Designing a minibinder for a bacterial DUF2283 domain-containing protein

Target sequence: MKVLYDETNDILDVVFVDTDGTSGVAGYELDDGIILHVSAEWQPIQLTVVNYRRLTALPSIHFQGLARHSEDIRPRLIEIVTSPPVSAFLRLDSQSLYGHLVNPSLLEVCGSV

Starting binder: SLEAIKREIFDDLFKYYSSWYQNPDRALRFFDDMKDYLEELLEEYPDDRKLQIYYKVVNHYEKMFLQWLEEQNQ

Here is the predicted structure of the unmutated complex.
Amino acid sequence: MKVLYDETNDILDVVFVDTDGTSGVAGYELDDGIILHVSAEWQPIQLTVVNYRRLTALPSIHFQGLARHSEDIRPRLIEIVTSPPVSAFLRLDSQSLYGHLVNPSLLEVCGSV
Amino acid sequence: SLEAIKREIFDDLFKYYSSWYQNPDRALRFFDDMKDYLEELLEEYPDDRKLQIYYKVVNHYEKMFLQWLEEQNQ
């Protein structure tokens, strides 16, 4: 697992699985600027958070982007988000779809871009 | 429509990023073209939140890609 922070653009990337670039990977919007990349087998590949400092300062986020996915997709995304490894970076109430990002001061940011 | 354009940009940024490493010359052109396109859109819609986000994302992915290219040189 690799954590990269782009200070210039205020973007956090959490890479859970390196891909060979030929596998099907789909990005799903959880909310504006919070994107979860998932394999065809529904494994979490990468979490991207834009405006990371601003979003981590919020005590609560209503994940409306997640709510707008179809009934075929939304429960699968909720299960991934509420399970390791994604749940180490994001806390979500699966019923209300309110949650928050884990405090960034507790995360070791290893890569700079 | 603007909403259709934003959906298309989302797909380009978040669906194809892994393929950039398979065709570096195409990837470099994509980053330049997408930056120019987003700059034009932001001149027309300067307060659009998603366009602002996508502009940050394309600059971020370009930076990561250029770092990767540099690592391929000895």

Every structure and change in binding described here is a computed prediction, not a measurement.

Problem 1. True or false: changing the binder's isoleucine 53 to methionine, histidine 60 to tyrosine and lysine 63 to arginine, all in helix 3, would cost it predicted binding. Solution. True, a great deal is lost. Tyr60 keeps the histidine's hydrogen bond to target Asp13 but not to Asp6. Arg63 still pairs with Asp6 but releases target Val113, and Met53 leaves target Asp32. The start remains the best design so far; substitutions carry forward only when a design improves on it.

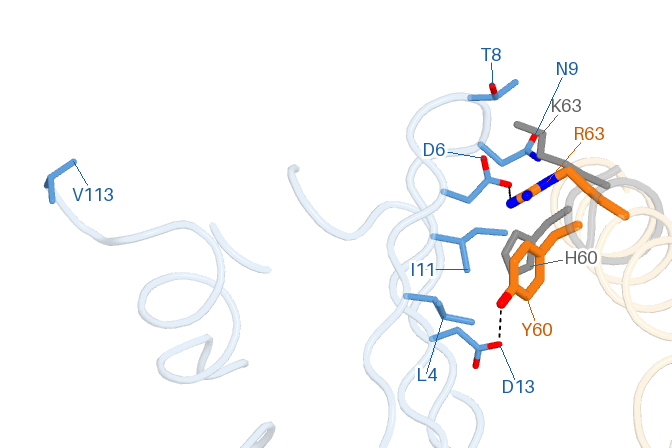
Histidine 60 to tyrosine and lysine 63 to arginine near target Asp6, Asp13 and Val113, with old side chains gray, new ones orange and target residues blue. Only one of the repeated predictions is pictured each time, with dashes for its possible hydrogen bonds; only those that persist from model to model count as bonds in the text.

Problem 2. Might phenylalanine 10 to valine, asparagine 59 to threonine and lysine 63 to tyrosine make a weaker binder? Solution. Yes, it is predicted to be weaker. Phe10, in helix 1, covers target Gly27, Glu29 and Ile35, while the shorter valine only grazes Glu29. Uncharged Tyr63 gives up the salt bridge to target Asp6, and Thr59 makes no lasting contact.

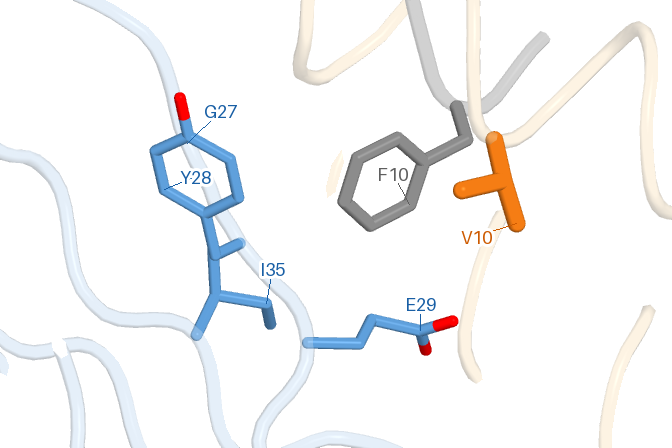
Phenylalanine 10 to valine beside target Gly27, Glu29 and Ile35.

Problem 3. Do glutamine 22 to asparagine, valine 57 to histidine and histidine 60 to isoleucine strengthen the binder's hold? Solution. No, predicted binding gets much weaker. The model cannot place this binder reliably, so its contacts are unknown. Isoleucine cannot reproduce His60's hydrogen bonds to target Asp6 and Asp13, which may contribute.

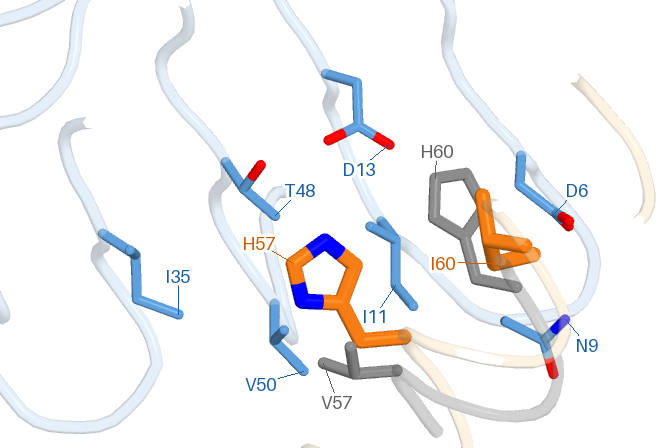
Histidine 60 to isoleucine and valine 57 to histidine near target Asp6, Ile11 and Asp13.

Problem 4. With glutamine 22 to leucine, lysine 56 to arginine and lysine 63 to methionine, does the binder retain less affinity? Solution. No, its predicted affinity is about the same. Arg56 preserves the lysine's hydrogen bond to target Asn51. Leu22, in a loop, loses the bond to target Gly21's backbone, and Met63 rests against target Asp6 without a salt bridge. Binder Phe14 shifts from target Ile35 to Val25, Ala26 and Gly27, perhaps compensating.

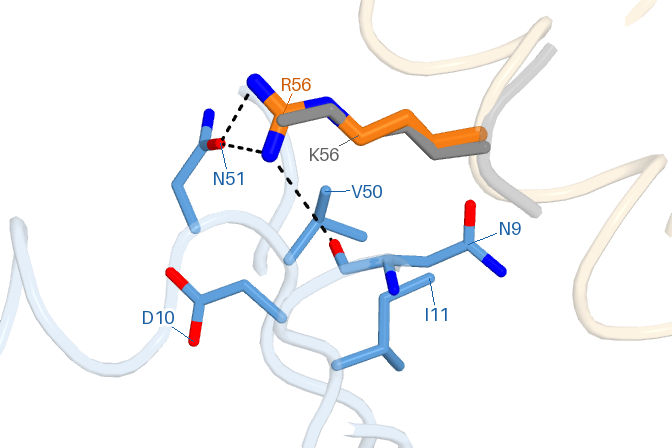
Lysine 56 to arginine beside target Asn9, Val50 and Asn51.

Problem 5. Is the binder improved by tyrosine 17 to phenylalanine, lysine 50 to asparagine and lysine 63 to alanine? Solution. It appears not; predicted binding worsens. Phe17 stays against target His37 but lacks the hydroxyl that bonded to Gln46. Asn50 trades salt bridges with target Glu29 and Asp32 for a hydrogen bond to Asp32, and Ala63 loses contact. Removing positive charge opposite acidic residues plausibly hurts.

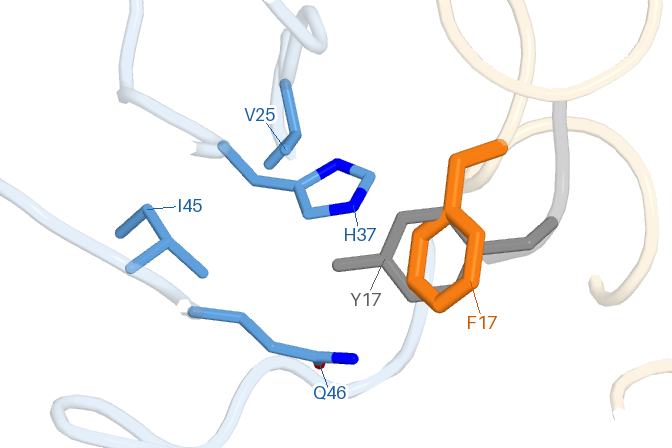
Tyrosine 17 to phenylalanine beside target His37 and Gln46.

Problem 6. Claim: a design with phenylalanine 14 to lysine, serine 18 to alanine and lysine 56 to tyrosine binds about as well as the best design so far. True or false? Solution. False; it is predicted to bind far worse, and no dependable complex emerges. Phe14 lay against hydrophobic target Ile35, where a charge may be unwelcome, and tyrosine may not mimic Lys56's flexible reach to target Asn51.

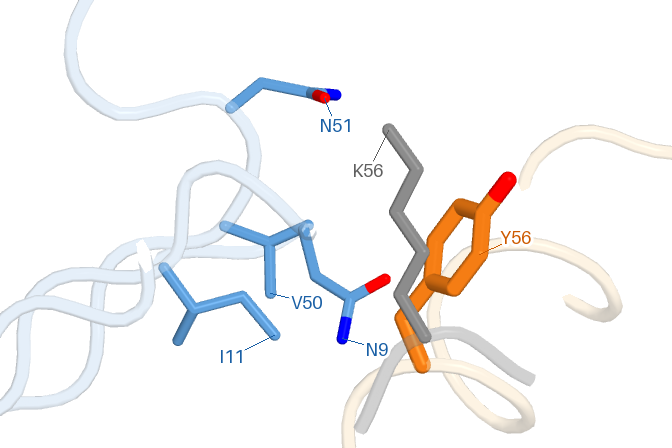
Lysine 56 to tyrosine near target Asn9, Val50 and Asn51.

Problem 7. True or false: serine 18 to aspartate, alanine 27 to asparagine and lysine 56 to glutamine would cost some binding. Solution. True, predicted binding falls. Gln56 still bonds to target Asn51 and adds a bond to Asn9's backbone. Asp18 merely brushes the target, and Asn27, in helix 2, stays clear. Binder Phe10 slips off target Gly27 and Ile35, a possible cause.

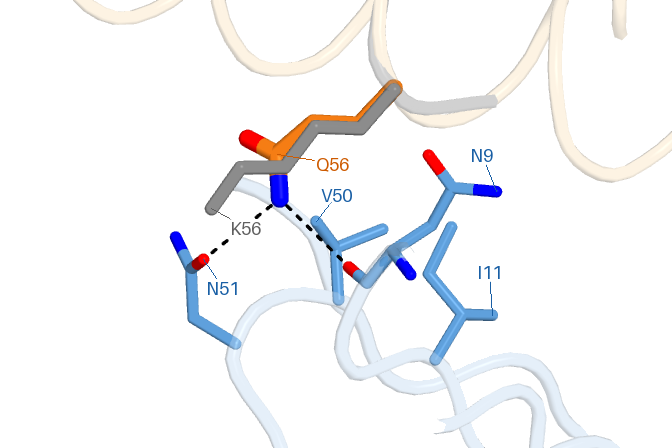
Lysine 56 to glutamine beside target Asn9, Val50 and Asn51.

Problem 8. Would you expect a weaker binder from serine 18 to leucine, lysine 63 to glutamine and glutamine 67 to leucine? Solution. Yes, the prediction is weaker. Leu18 gains contact with target Thr19 and Val25, but Gln63 loses the links to target Asp6 and Val113, and Leu67 makes no lasting contact. The added hydrophobic contact seems not to cover the losses.

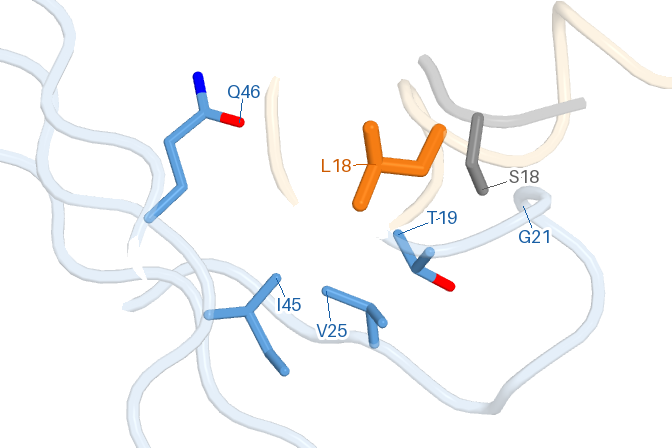
Serine 18 to leucine beside target Thr19 and Val25.

Problem 9. Do phenylalanine 14 to tyrosine, lysine 56 to leucine and histidine 60 to tyrosine tighten the hold? Solution. No, modelled binding gets weaker. Tyr14 adds a backbone hydrogen bond with target Gly27. However, nonpolar Leu56 cannot bond to target Asn51, and Tyr60 again lacks the bond to Asp6, suggesting that histidine suits this pair of aspartates better.

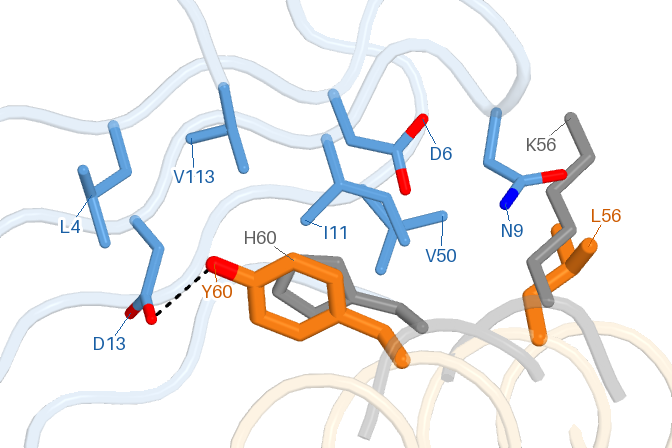
Histidine 60 to tyrosine and lysine 56 to leucine near target Asp6, Asp13 and Asn51.

Problem 10. Do lysine 56 to glutamine, histidine 60 to lysine and glutamine 67 to lysine leave less affinity than the best design so far? Solution. Yes, far less is predicted, and the binder's placement is uncertain. Lysine might seem ideal opposite target Asp6 and Asp13, but charge alone may not replace a compact ring that also rests on Ile11.

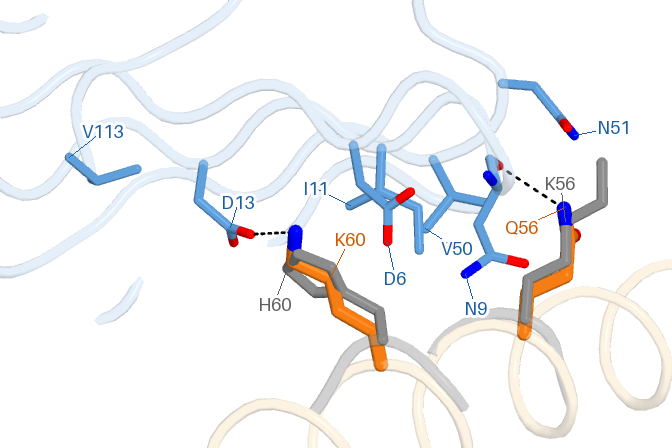
Histidine 60 to lysine and lysine 56 to glutamine near target Asp6, Ile11, Asp13 and Asn51.

Problem 11. Is the binder improved by tyrosine 17 to glutamine, lysine 56 to glutamine and valine 57 to tryptophan? Solution. It appears not; predicted binding worsens sharply. Gln17 bonds to target His37 in place of Gln46, and Gln56 keeps the bond to Asn51. Despite its size, Trp57 only skims target Ile11, Thr48 and Val50. As in design 7, Gln56 comes with binder Phe10 leaving target Gly27 and Ile35.

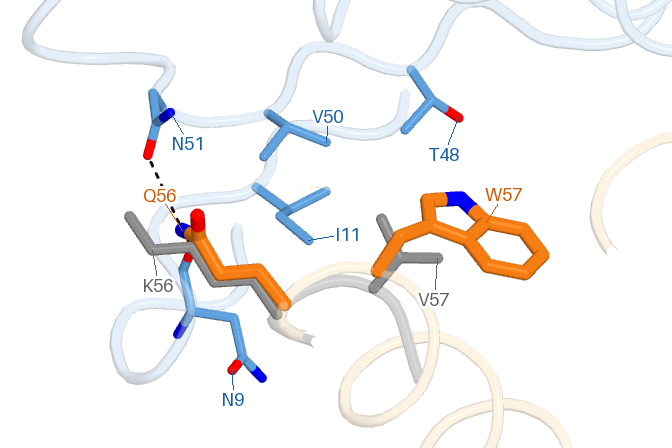
Lysine 56 to glutamine and valine 57 to tryptophan near target Ile11, Val50 and Asn51.

Problem 12. Claim: serine 18 to tyrosine, isoleucine 53 to tyrosine and asparagine 59 to glutamate leave binding about equal. True or false? Solution. True, about equal in the prediction. Tyr53 keeps the isoleucine's contacts, reaches target Ile35 and bonds to Glu29. Tyr18 meets target Val25 and bonds to Gln46, while Glu59 stays peripheral. The contacts do not explain why these additions bring no gain.

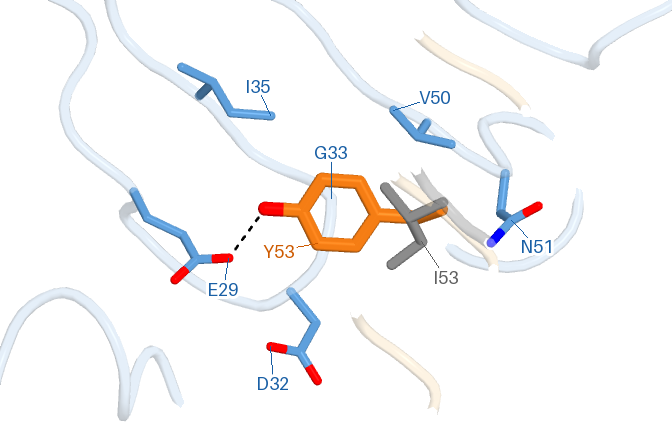
Isoleucine 53 to tyrosine beside target Glu29, Asp32, Ile35 and Val50.

Problem 13. True or false: phenylalanine 10 to methionine, tyrosine 17 to tryptophan and lysine 63 to methionine would cost binding. Solution. True, predicted binding drops. Trp17 spreads over target Val25, His37, Ile45 and Gln46, though without the hydrogen bond. Met10 retains only target Glu29. Since Met63 was tolerated in design 4, suspicion falls more on the lost Phe10 ring.

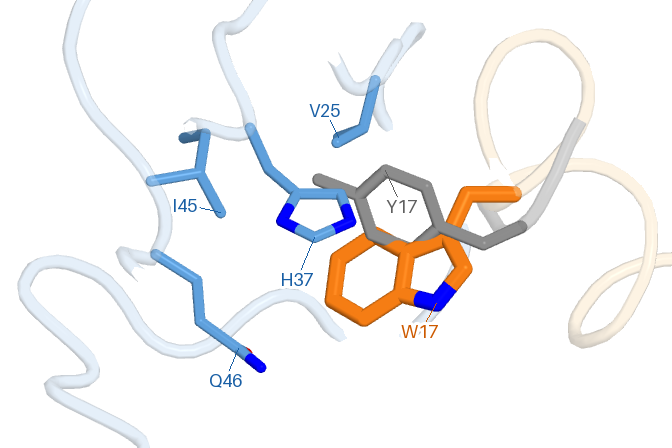
Tyrosine 17 to tryptophan near target Val25, His37, Ile45 and Gln46, with the old binder laid onto the new pose.

Problem 14. Might tyrosine 17 to serine, glutamine 22 to arginine and valine 57 to tryptophan make a weaker binder? Solution. Not weaker; it is predicted to be stronger, and becomes the best design so far. Ser17 loses contact and Arg22 only brushes the target. Trp57 now settles against target Ile35, which Val57 did not reach, while binder Phe14 moves from Ile35 to Val25, Ala26 and Gly27. This rearrangement may explain the gain, but Trp57 also appeared in design 11, so its surroundings seem to matter.

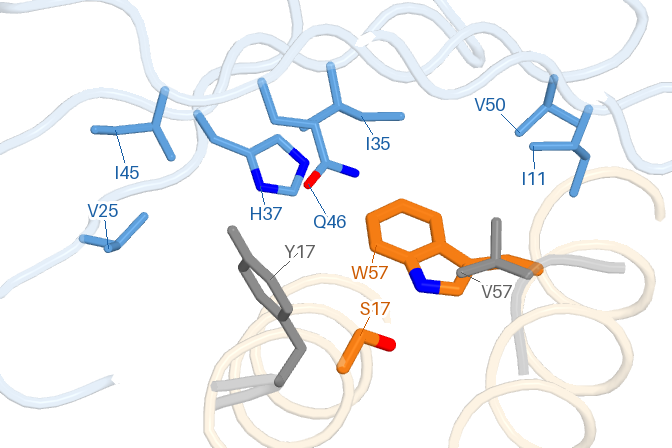
Tyrosine 17 to serine and valine 57 to tryptophan near target Ile35, His37 and Gln46.

Problem 15. From this new base, do phenylalanine 14 to tryptophan, arginine 22 to tryptophan and arginine 49 to tyrosine strengthen the hold? Solution. No, predicted binding gets much weaker. Tyr49 gains contact with target Asp32 and Asn51, and Trp22 stays marginal. Trp14 loses target His37, and binder Tyr61 loses hydrogen bonds to target Asp13 and Thr48. Extra bulk may disturb the fit, though the size of the drop is unexplained.

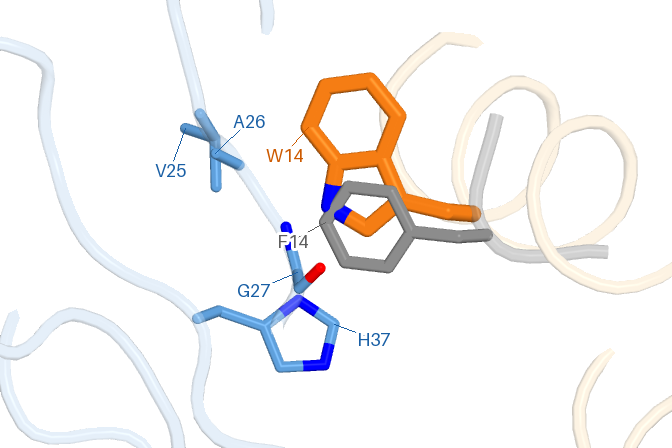
Phenylalanine 14 to tryptophan beside target Val25, Ala26, Gly27 and His37.

Problem 16. With phenylalanine 10 to histidine, proline 24 to aspartate and lysine 56 to arginine, is less affinity retained? Solution. Yes, far less is predicted. His10 bonds to target Glu29 but abandons Ile35, and binder Phe14 loses much of its contact. Asp24 stays off the interface. Arg56 keeps the bond to target Asn51 and was tolerated in design 4, so the polar ring at position 10 is a likelier cause.

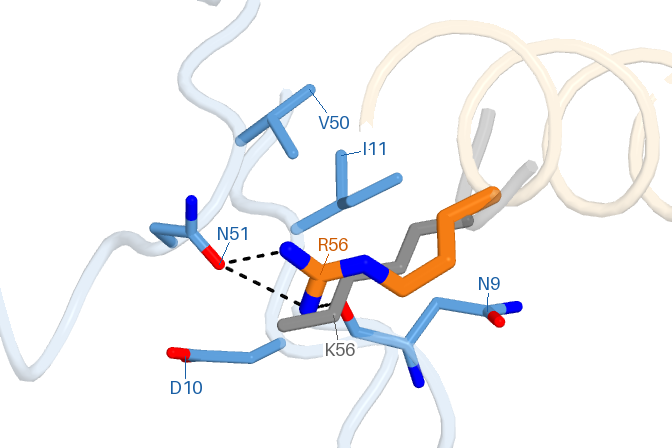
Lysine 56 to arginine near target Asn9, Val50 and Asn51.

Problem 17. Is the binder improved by phenylalanine 10 to leucine, asparagine 59 to glutamine and tyrosine 61 to lysine? Solution. It appears not; predicted binding worsens greatly. Leu10, though hydrophobic, also misses target Ile35. Lys61 forfeits the tyrosine's hydrogen bonds to target Asp13, Gln46 and Thr48, while Gln59 stays peripheral. Losing either aromatic side chain could be responsible.

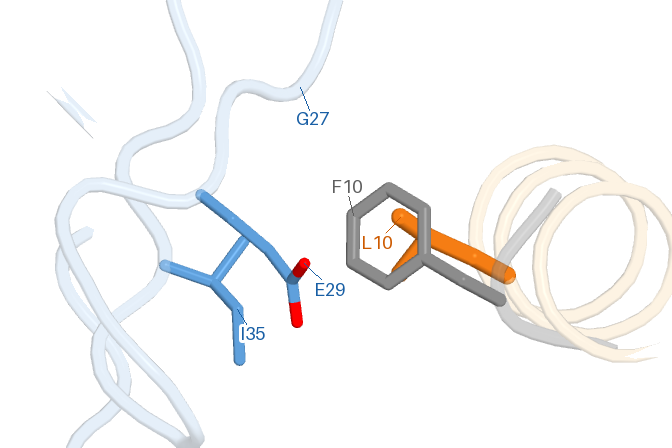
Phenylalanine 10 to leucine beside target Glu29 and Ile35.

Problem 18. Claim: leucine 13 to valine, phenylalanine 14 to methionine and tyrosine 21 to glutamine leave binding about equal. True or false? Solution. False; this design is predicted to bind better and becomes the best design so far. Flexible Met14 keeps target Gly27 and His37, Gln21 lies against target Asp20 and Gly21, and Val13 stays off the interface. Binder Tyr54 gains a hydrogen bond to target Glu29, and binder Lys50 no longer sits near a like charge. Both may help, even as binder Tyr61 loses its bonds to target Asp13 and Thr48.

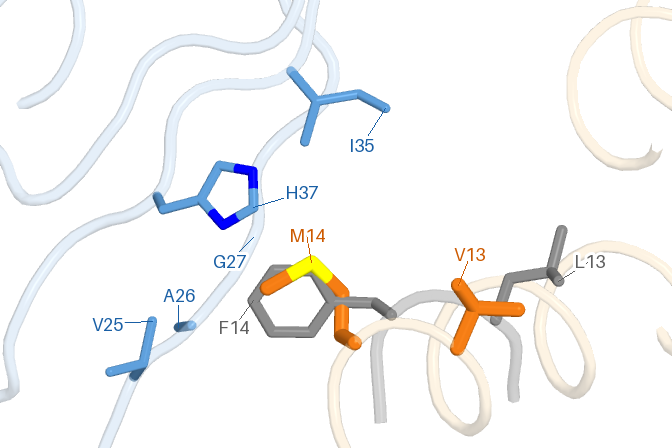
Phenylalanine 14 to methionine and leucine 13 to valine near target Gly27 and His37.

Problem 19. True or false: phenylalanine 10 to aspartate, lysine 56 to alanine and histidine 60 to threonine would cost binding. Solution. True, predicted binding falls steeply, with no trustworthy arrangement of the complex. Asp10 would put a negative charge near target Glu29, and the shorter Ala56 and Thr60 probably cannot maintain the bonds to target Asn51, Asp6 and Asp13.

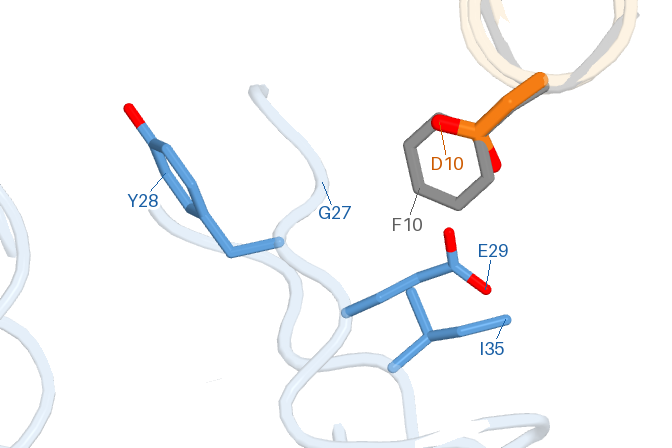
Phenylalanine 10 to aspartate near target Glu29 and Ile35, with the variant laid onto the earlier design's pose.

Design 18 is the best overall, with a confidently modelled interface and better predicted binding than the start. It carries Val13, Met14, Ser17, Gln21, Arg22 and Trp57.

Final binder: SLEAIKREIFDDVMKYSSSWQRNPDRALRFFDDMKDYLEELLEEYPDDRKLQIYYKWVNHYEKMFLQWLEEQNQ

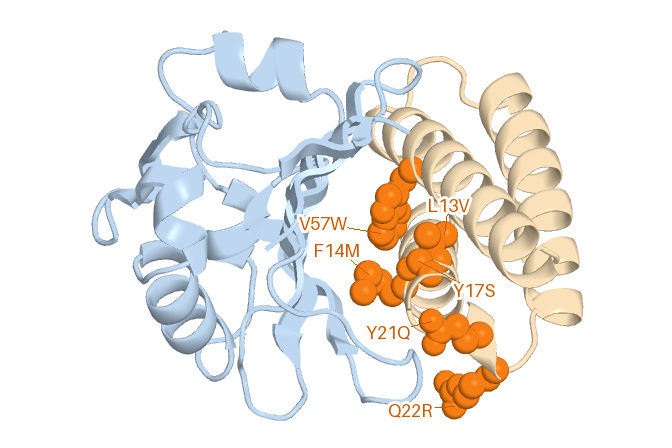
The final complex, with the target pale blue, the binder pale orange and side chains that differ from the start as orange spheres.

What does this target want? Substitutions always came in groups, so each preference is an inference. The predictions favor binder Phe10 over target Gly27, Glu29 and Ile35, and binder His60 against target Asp6, Ile11 and Asp13; every design replacing either fared worse. They favor Met14 near target Gly27 and His37, and Trp57 on target Ile35, at least alongside Ser17 and Arg22. Binder position 53 suits isoleucine or tyrosine against target Gly33 and Val50.

Around this core, the predictions favor a long, positive hydrogen-bond donor at binder position 56 for target Asn51, and tyrosines at 54 and 61 for target Glu29 and Gln46. Binder Lys50 and Lys63 complement target Glu29 and Asp6, although Lys63 can be replaced in some settings. The predictions argue against smaller or polar residues at position 10, lysine or tryptophan at 14, and adding contacts at the edges while giving up those at the center.